Client: The target is a fungal BolA-like protein, with this sequence: MLARLRPRSLRFYSTPSPPSGLSNNERALYQKLAKRFSPTALNVQDVSGGCGDFYAIVIASDEFKGLSKIKQHKLVNSALAEEIKSMHGLQLQTMLPGGK

The starting minibinder is: QNYKFYMFDRIYKDGSVERYTHIVRDDLSDREIVNLTALVISEEEAKKLEVVRIVNVDSPGRSIYMKFDGNKPYYYYKDQ

Folding the sequences together gives this model.
Amino acid sequence: MLARLRPRSLRFYSTPSPPSGLSNNERALYQKLAKRFSPTALNVQDVSGGCGDFYAIVIASDEFKGLSKIKQHKLVNSALAEEIKSMHGLQLQTMLPGGK
Amino acid sequence: QNYKFYMFDRIYKDGSVERYTHIVRDDLSDREIVNLTALVISEEEAKKLEVVRIVNVDSPGRSIYMKFDGNKPYYYYKDQ
């Protein structure tokens, strides 16, 4: 009897390589953030139906230690400075490793 | 290219709150910002929400409050 199904979102804690199934644009963003922040958790999803206009990003990294939330978000914005020019914006959630 | 930072508080009917940040282009109108926010809120989620409070981090004196009429977002302003 198969009693348990894996939740769709568990990939948040898998960071050494990009998940399969990302679009080219999602993969490019994922790889840039992974290189810049060495995150312990990273998720990148185009939420504009594939148009590349709006993304939802969740990222956990030691690079955020000691920074206010707004400063953490500004670091991510700076790292994506070129990519953001072609989008309307992004929803961002930053945290310390371990989900804080 | 200049960007605005918004704090988004999803305030649920059960009293719980989830906070997100949106980084959006500074040339977007409040209606466009509300419409983009609606993209990350499913129909099922919208039914659970009391209101979404949207605060510009750099100009916090007036907040956008977003609600749903069925699937359609609408918004109003409230002073801090």

Consultant: All the structures and binding outcomes here are predictions from modelled complexes of the two proteins, not measurements.

Client: Round one makes the binder substitutions I23V and L36I. I23, on strand 2, rests against target N77 and L90 and forms a backbone hydrogen bond with L90. L36, on helix 1, meets target F54 and H88. Does the pair loosen the binder's hold on the target?

Consultant: Yes, the predicted hold is reduced, and the variant has no reliable bound arrangement. Valine is a carbon shorter, and isoleucine branches closer to the backbone than leucine, so either could spoil a close fit. The starting design remains the template, meaning the best design so far, on which the next round builds.

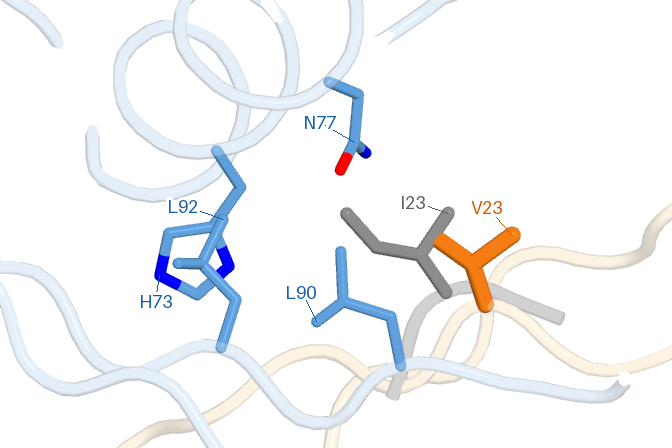
Binder substitution I23V, with the old side chain gray, the new one orange, and target H73, N77, L90 and L92 blue. Only one of the repeated predictions is pictured each time, with dashes for its possible hydrogen bonds; the discussion ignores those that don't recur across predictions.

Client: Round two is V24L, on binder strand 2, where valine only grazes target F54, H88 and G89. Is binding preserved, improved or reduced?

Consultant: Improved, in the prediction. L24 settles against target F54. Leucine reaches farther than valine, which probably turns a marginal touch into useful hydrophobic contact with the aromatic ring. V24L joins the template.

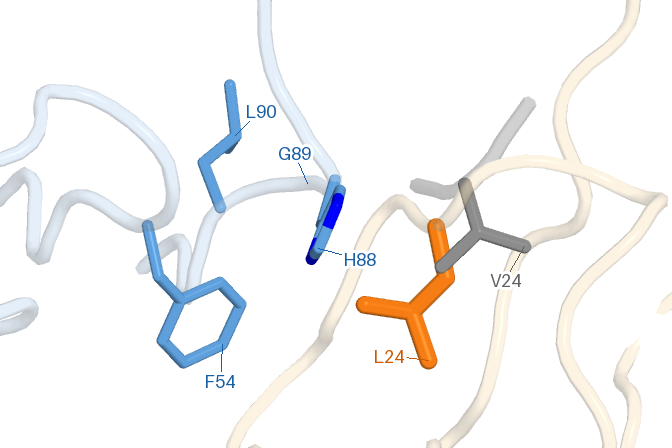
Binder substitution V24L beside target F54, H88, G89 and L90.

Client: Round three combines F5Q and I41L. Binder F5, on strand 1, lies against I70, H73, K74 and N77 of the target, while loop residue I41 has no lasting contact. True or false: this variant binds less tightly than the template.

Consultant: True, it is predicted to bind less tightly, and its placement is uncertain. Glutamine would give up the broad nonpolar face that phenylalanine lays on the target's helix. That is a plausible cause, though I41L may contribute. Neither is kept.

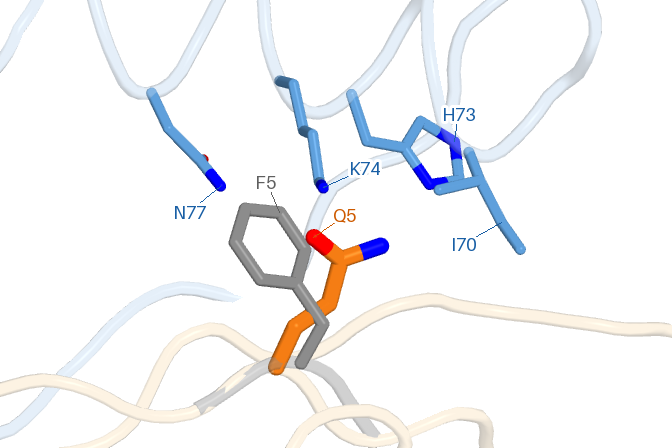
Binder substitution F5Q with target I70, H73, K74 and N77.

Client: Round four brings I23M and V40L. Binder I23 touches target N77 and L90, and V40, on binder helix 1, touches target V47, F54 and Q91. Do they strengthen binding?

Consultant: No, predicted binding gets far weaker, with no trustworthy complex to inspect. Both side chains lengthen, so crowding is possible, and flexible methionine lacks the beta branching that suits isoleucine to a strand. This round alone cannot separate the two, and the template stands.

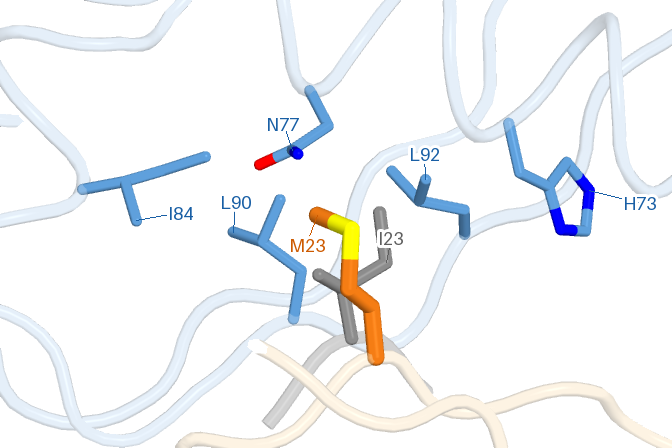
Binder substitution I23M among target H73, N77, I84, L90 and L92.

Client: Round five puts L39M and V40W into binder helix 1. L39 brushes target V47, S48 and F54, while V40 sits against target V47, F54 and Q91. Do they make the binder less effective?

Consultant: Yes, it is predicted to be far less effective, and no convincing docking emerges. Tryptophan's double ring may be too large for the space valine occupies, although methionine could also be at fault. Both are dropped.

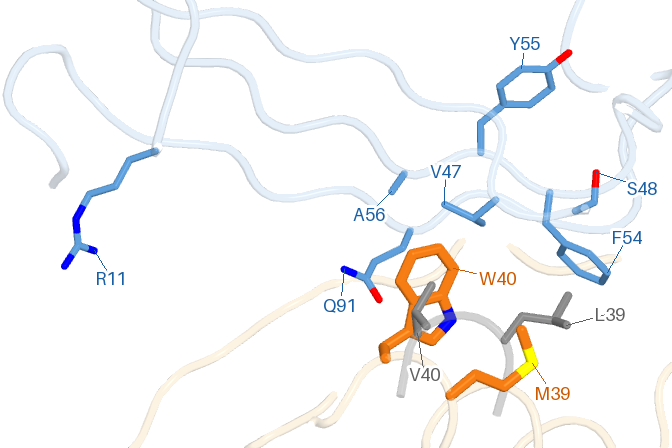
Binder substitutions V40W and L39M near target V47, S48, F54, A56 and Q91.

Client: Round six takes V40L alone, at that same contact with target V47, F54 and Q91. Does it reduce the binder's hold?

Consultant: No, the modelled hold is about the same. L40 meets the same target residues, so there seems to be room for an extra carbon but no reward for it. This points to I23M as the main problem in round four, unless the two interfere only when combined. The template keeps V40.

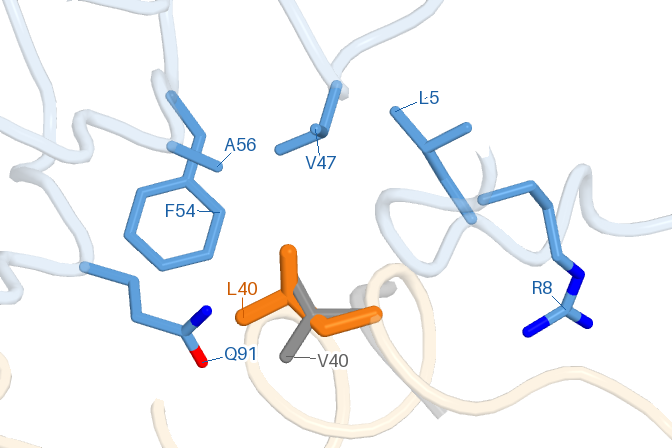
Binder substitution V40L with target V47, F54, A56 and Q91.

Client: Round seven pairs Y3F with S63A. Y3, on binder strand 1, leans on target I84 and hydrogen bonds to the backbone of I84 and K85. S63, on binder strand 4, makes no regular contact. Is binding preserved, improved or reduced?

Consultant: Predicted binding is improved. F3 stays against target I84, while the hydrogen bonds disappear with the hydroxyl. Perhaps they never repay the cost of taking that hydroxyl out of water. A63 remains out of contact but could act through the fold, so the credit cannot be assigned. Both enter the template.

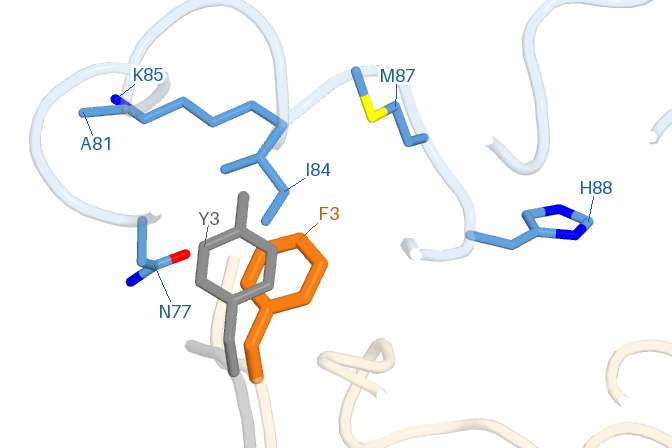
Binder substitution Y3F near target N77, A81, I84 and K85.

Client: Round eight has F3Y and Y20F. Binder F3 contacts target I84, and Y20, on binder strand 2, lies against target Q91. True or false: the variant binds less tightly than the template.

Consultant: True, computed binding is weaker. Y3 only skims target I84, while F20 still covers target Q91. A restored hydroxyl that hinders packing at position 3 would fit round seven, but removing the one at position 20 may matter too. The template is unchanged.

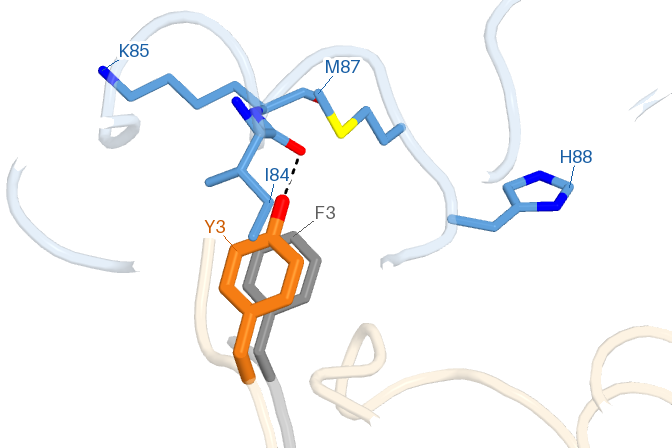
Binder substitution F3Y beside target I84, K85, M87 and H88.

Client: Round nine makes F3L and M7Y on binder strand 1. F3 rests on target I84, and M7 has no consistent partner on the target. Does this strengthen binding?

Consultant: No, binding is expected to weaken. L3 still reaches target I84 and Y7 finds no partner, but the binder shifts and its R25 loses contact with target M87. Leucine may be a poor stand-in for a flat ring, or the bulky tyrosine may disturb the binder's own packing. Neither carries forward.

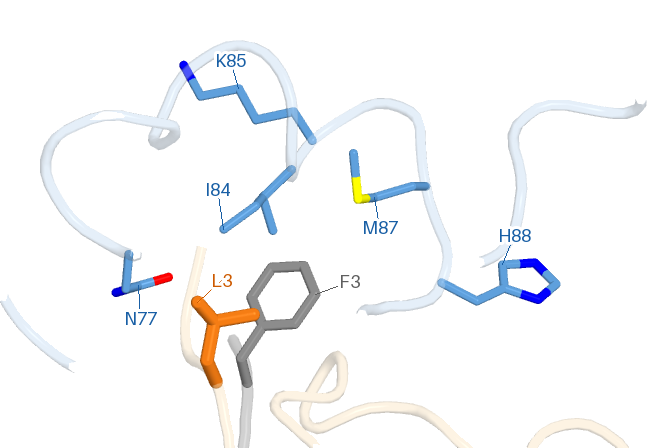
Binder substitution F3L with target N77, I84, K85, M87 and H88.

Client: Round ten is Y20E, replacing the binder ring that lies on target Q91. Does it leave the binder less effective?

Consultant: Yes, far less effective in the prediction. E20 hydrogen bonds to target Q91, but the binder moves. Its R10 and H22 lose their own hydrogen bonds to Q91, and its L39 leaves target V47. Swapping a ring for a negative charge probably upsets the arrangement around that glutamine, costing more than the new bond returns. Y20 stays.

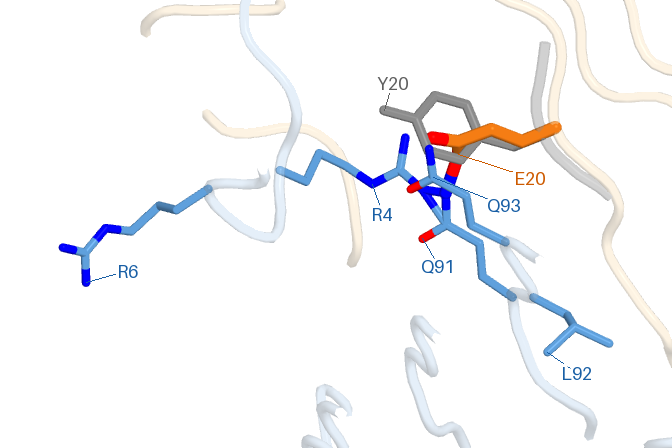
Binder substitution Y20E beside target Q91, L92 and Q93.

Client: Round eleven combines L39A and K48G. In the current template, binder L39 nestles against target V47, S48 and F54, while K48, on binder helix 2, has no stable contact. Is the hold reduced?

Consultant: Yes, the predicted hold is reduced. A39 scarcely reaches target V47, and the binder sits differently. Alanine removes most of the nonpolar side chain, while glycine tends to destabilize helices, so either could explain the loss. Both are set aside.

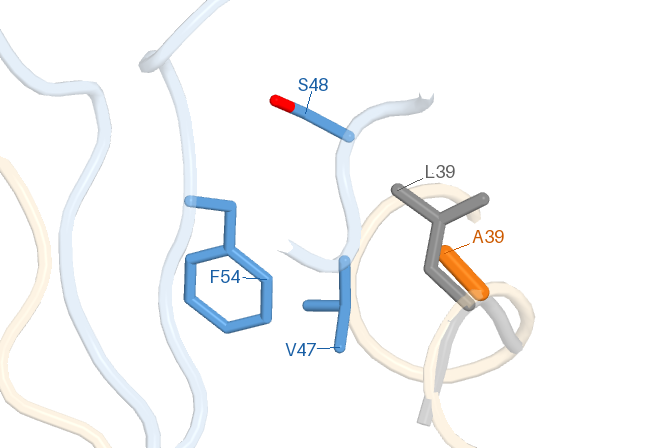
Binder substitution L39A with target V47, S48 and F54.

Client: Round twelve makes H22L and L36R. H22, on binder strand 2, touches target F54 and Q91 and hydrogen bonds to Q91. Binder L36 meets target F54 and H88. Is binding preserved, improved or reduced?

Consultant: Greatly reduced, as modelled. L22 still touches target Q91 but loses the hydrogen bond and F54. R36 keeps leucine's partners and adds a hydrogen bond to target H88. The binder shifts, bringing its F8 onto target Q91 while its R25 and L39 part from target M87 and V47, respectively. Histidine's polar ring may be hard to replace, or arginine's charge may sit badly in a largely nonpolar patch. The template stands.

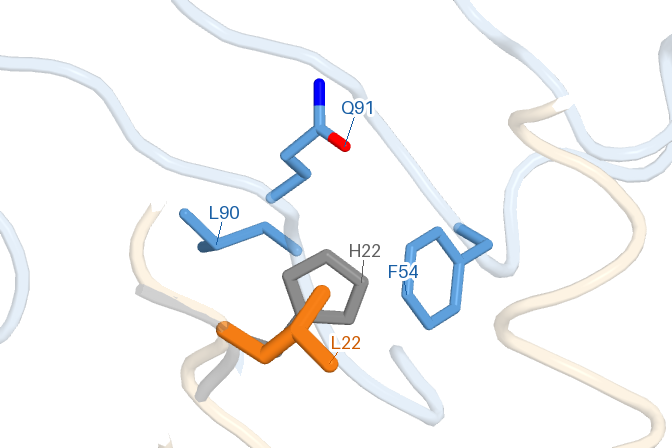
Binder substitution H22L near target F54, L90 and Q91.

Client: Round thirteen has R25Y and V40Q. R25, on binder strand 2, lies along target M87 and H88 and pairs with the H88 backbone. Binder V40 contacts target V47, F54 and Q91. True or false: this variant binds less tightly than the template.

Consultant: True, it is predicted to bind far less tightly, and it cannot be placed reliably. Position 40 accepts valine or leucine, so a polar amide may be unwelcome there. A rigid ring might also fit poorly where flexible arginine lies. Neither is retained.

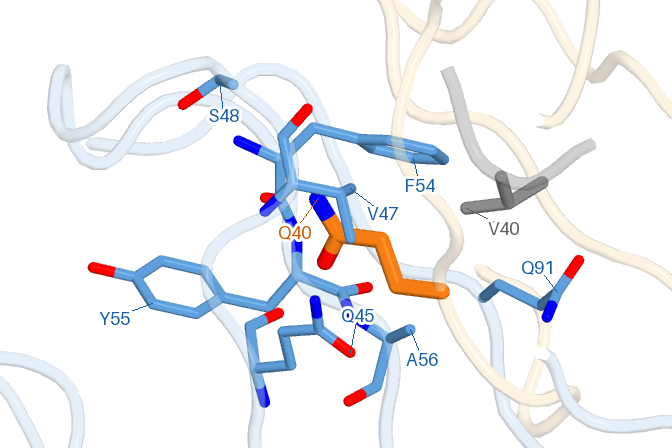
Binder substitution V40Q, with the variant overlaid on the template's pose, near target V47, F54, A56 and Q91.

Client: Round fourteen is L39F alone, where the binder's leucine meets target V47, S48 and F54. Does it strengthen binding?

Consultant: No, computed binding gets far weaker. Without a dependable complex the reason is a guess, but phenylalanine may be too wide and stiff beside the target loop carrying V47 and S48. Being hydrophobic is apparently not enough here. L39 stays.

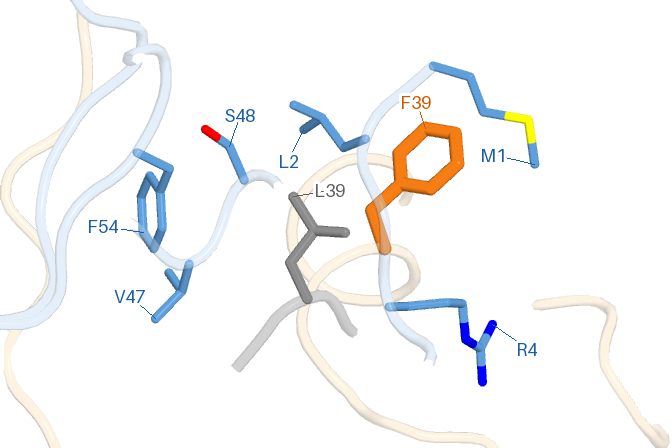
Binder substitution L39F beside target V47, S48 and F54.

Client: Round fifteen makes F8V on binder strand 1 and S42T in a binder loop. Neither original residue keeps contact with the target. Do they make the binder less effective?

Consultant: No, it is predicted to be far more effective. The contacts do not explain this: neither new residue steadily touches the target, and binder L39 even loses target V47. Valine favors strands and threonine may stiffen the loop, so an effect on the binder's own shape is possible, but neither is tested alone. Both join the template.

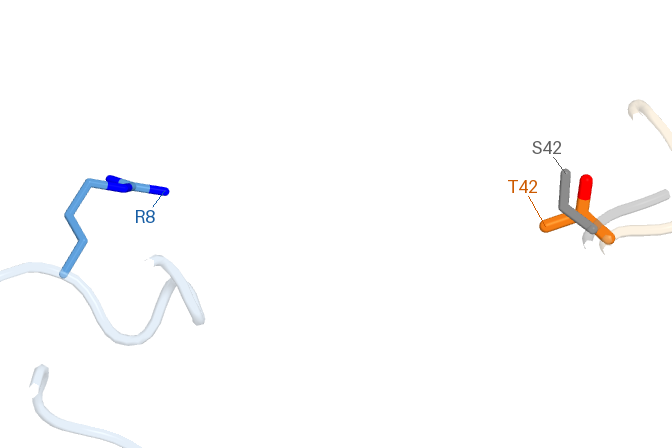
Binder substitution S42T with target R8.

Client: Round sixteen pairs Y20L with R25W. Binder Y20 now spans target Q91 and Q93, and binder R25 runs along target M87 and H88. Does the pair weaken the hold?

Consultant: Yes, the modelled hold is much weaker. L20 keeps target Q91 but loses Q93. W25 retains arginine's contacts and adds a hydrogen bond to the backbone of target M87. Reduced coverage at position 20, or added bulk and lost charge at 25, may outweigh that bond. Both are dropped.

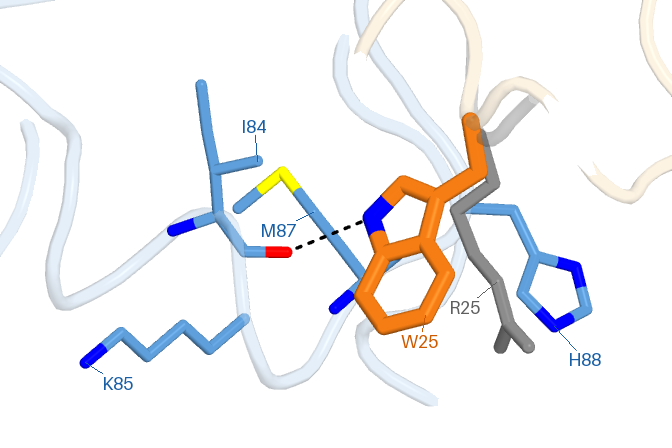
Binder substitution R25W near target I84, K85, M87 and H88.

Client: Round seventeen brings Y20M and L36A. Binder Y20 covers target Q91 and Q93, and binder L36 touches target F54 and H88. Is binding preserved, improved or reduced?

Consultant: Sharply reduced, by prediction. M20 reaches both glutamines, while A36 keeps target F54 but loses H88. Alanine may leave a gap, and methionine may touch the same residues without matching a ring's flat surface. The template does not change.

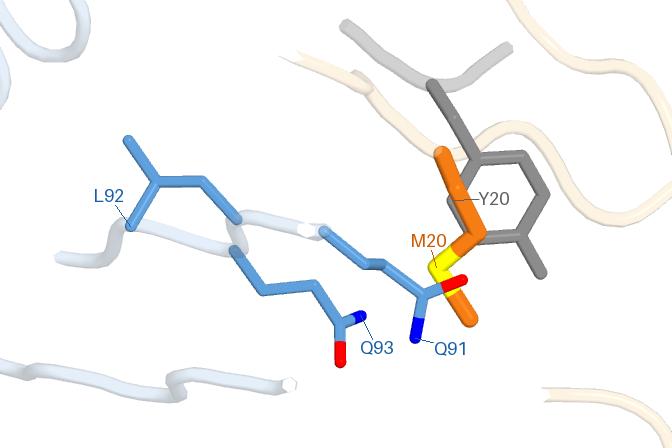
Binder substitution Y20M with target Q91, L92 and Q93.

Client: Round eighteen combines H22T and R25F. Binder H22 contacts target F54 and hydrogen bonds to target Q91, while binder R25 rests on target M87 and H88. True or false: the variant binds less tightly than the template.

Consultant: True, predicted binding is far weaker, with no credible bound position. Threonine is probably too short to bridge histidine's partners. Every variant with an aromatic residue at position 25 fares badly, but each carries another substitution, so the blame stays uncertain. Neither is kept.

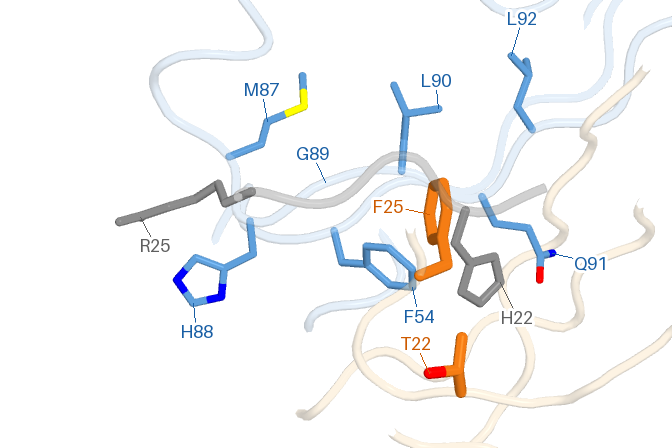
Binder substitutions R25F and H22T, with the variant overlaid on the template's pose, near target F54, M87, H88 and Q91.

Client: Which design ranks highest overall?

Consultant: The round fifteen design, carrying Y3F, F8V, V24L, S42T and S63A. It has a confidently modelled interface and is predicted to bind far better than the start. Its sequence is: QNFKFYMVDRIYKDGSVERYTHILRDDLSDREIVNLTALVITEEEAKKLEVVRIVNVDSPGRAIYMKFDGNKPYYYYKDQ

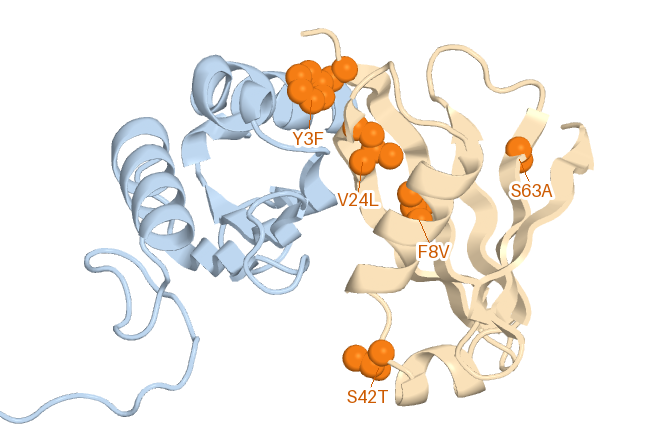
The whole final complex, with the target pale blue, the binder pale orange, and side chains that differ from the start as orange spheres.

Client: What does this target want from a binder?

Consultant: The predictions favor a strand that pairs with the target's backbone, joining binder T21, I23 and R25 to target L92, L90 and H88. Along it, they favor isoleucine at 23, leucine at 24 to reach target F54 and, less certainly, arginine at 25. Target Q91 appears best served by hydrogen bonds from binder R10 and H22, with the Y20 ring alongside.

On the binder's neighboring strand, the favored design sets phenylalanines at 3 and 5 against target I84 and the helical face bearing H73, K74 and N77. Its helix covers the region around target F54 with aliphatic side chains: leucines at 36 and 39, and valine or leucine at 40.

The predictions argue against glutamate at binder position 20, phenylalanine at 39 and probably methionine at 23. Paired substitutions also cast doubt on aromatics at 25, very large or polar residues at 40, and replacing H22 or L36. An added hydrogen bond does not guarantee better predicted binding, and positions outside the interface deserve attention, since the largest computed gain comes from V8 and T42 together.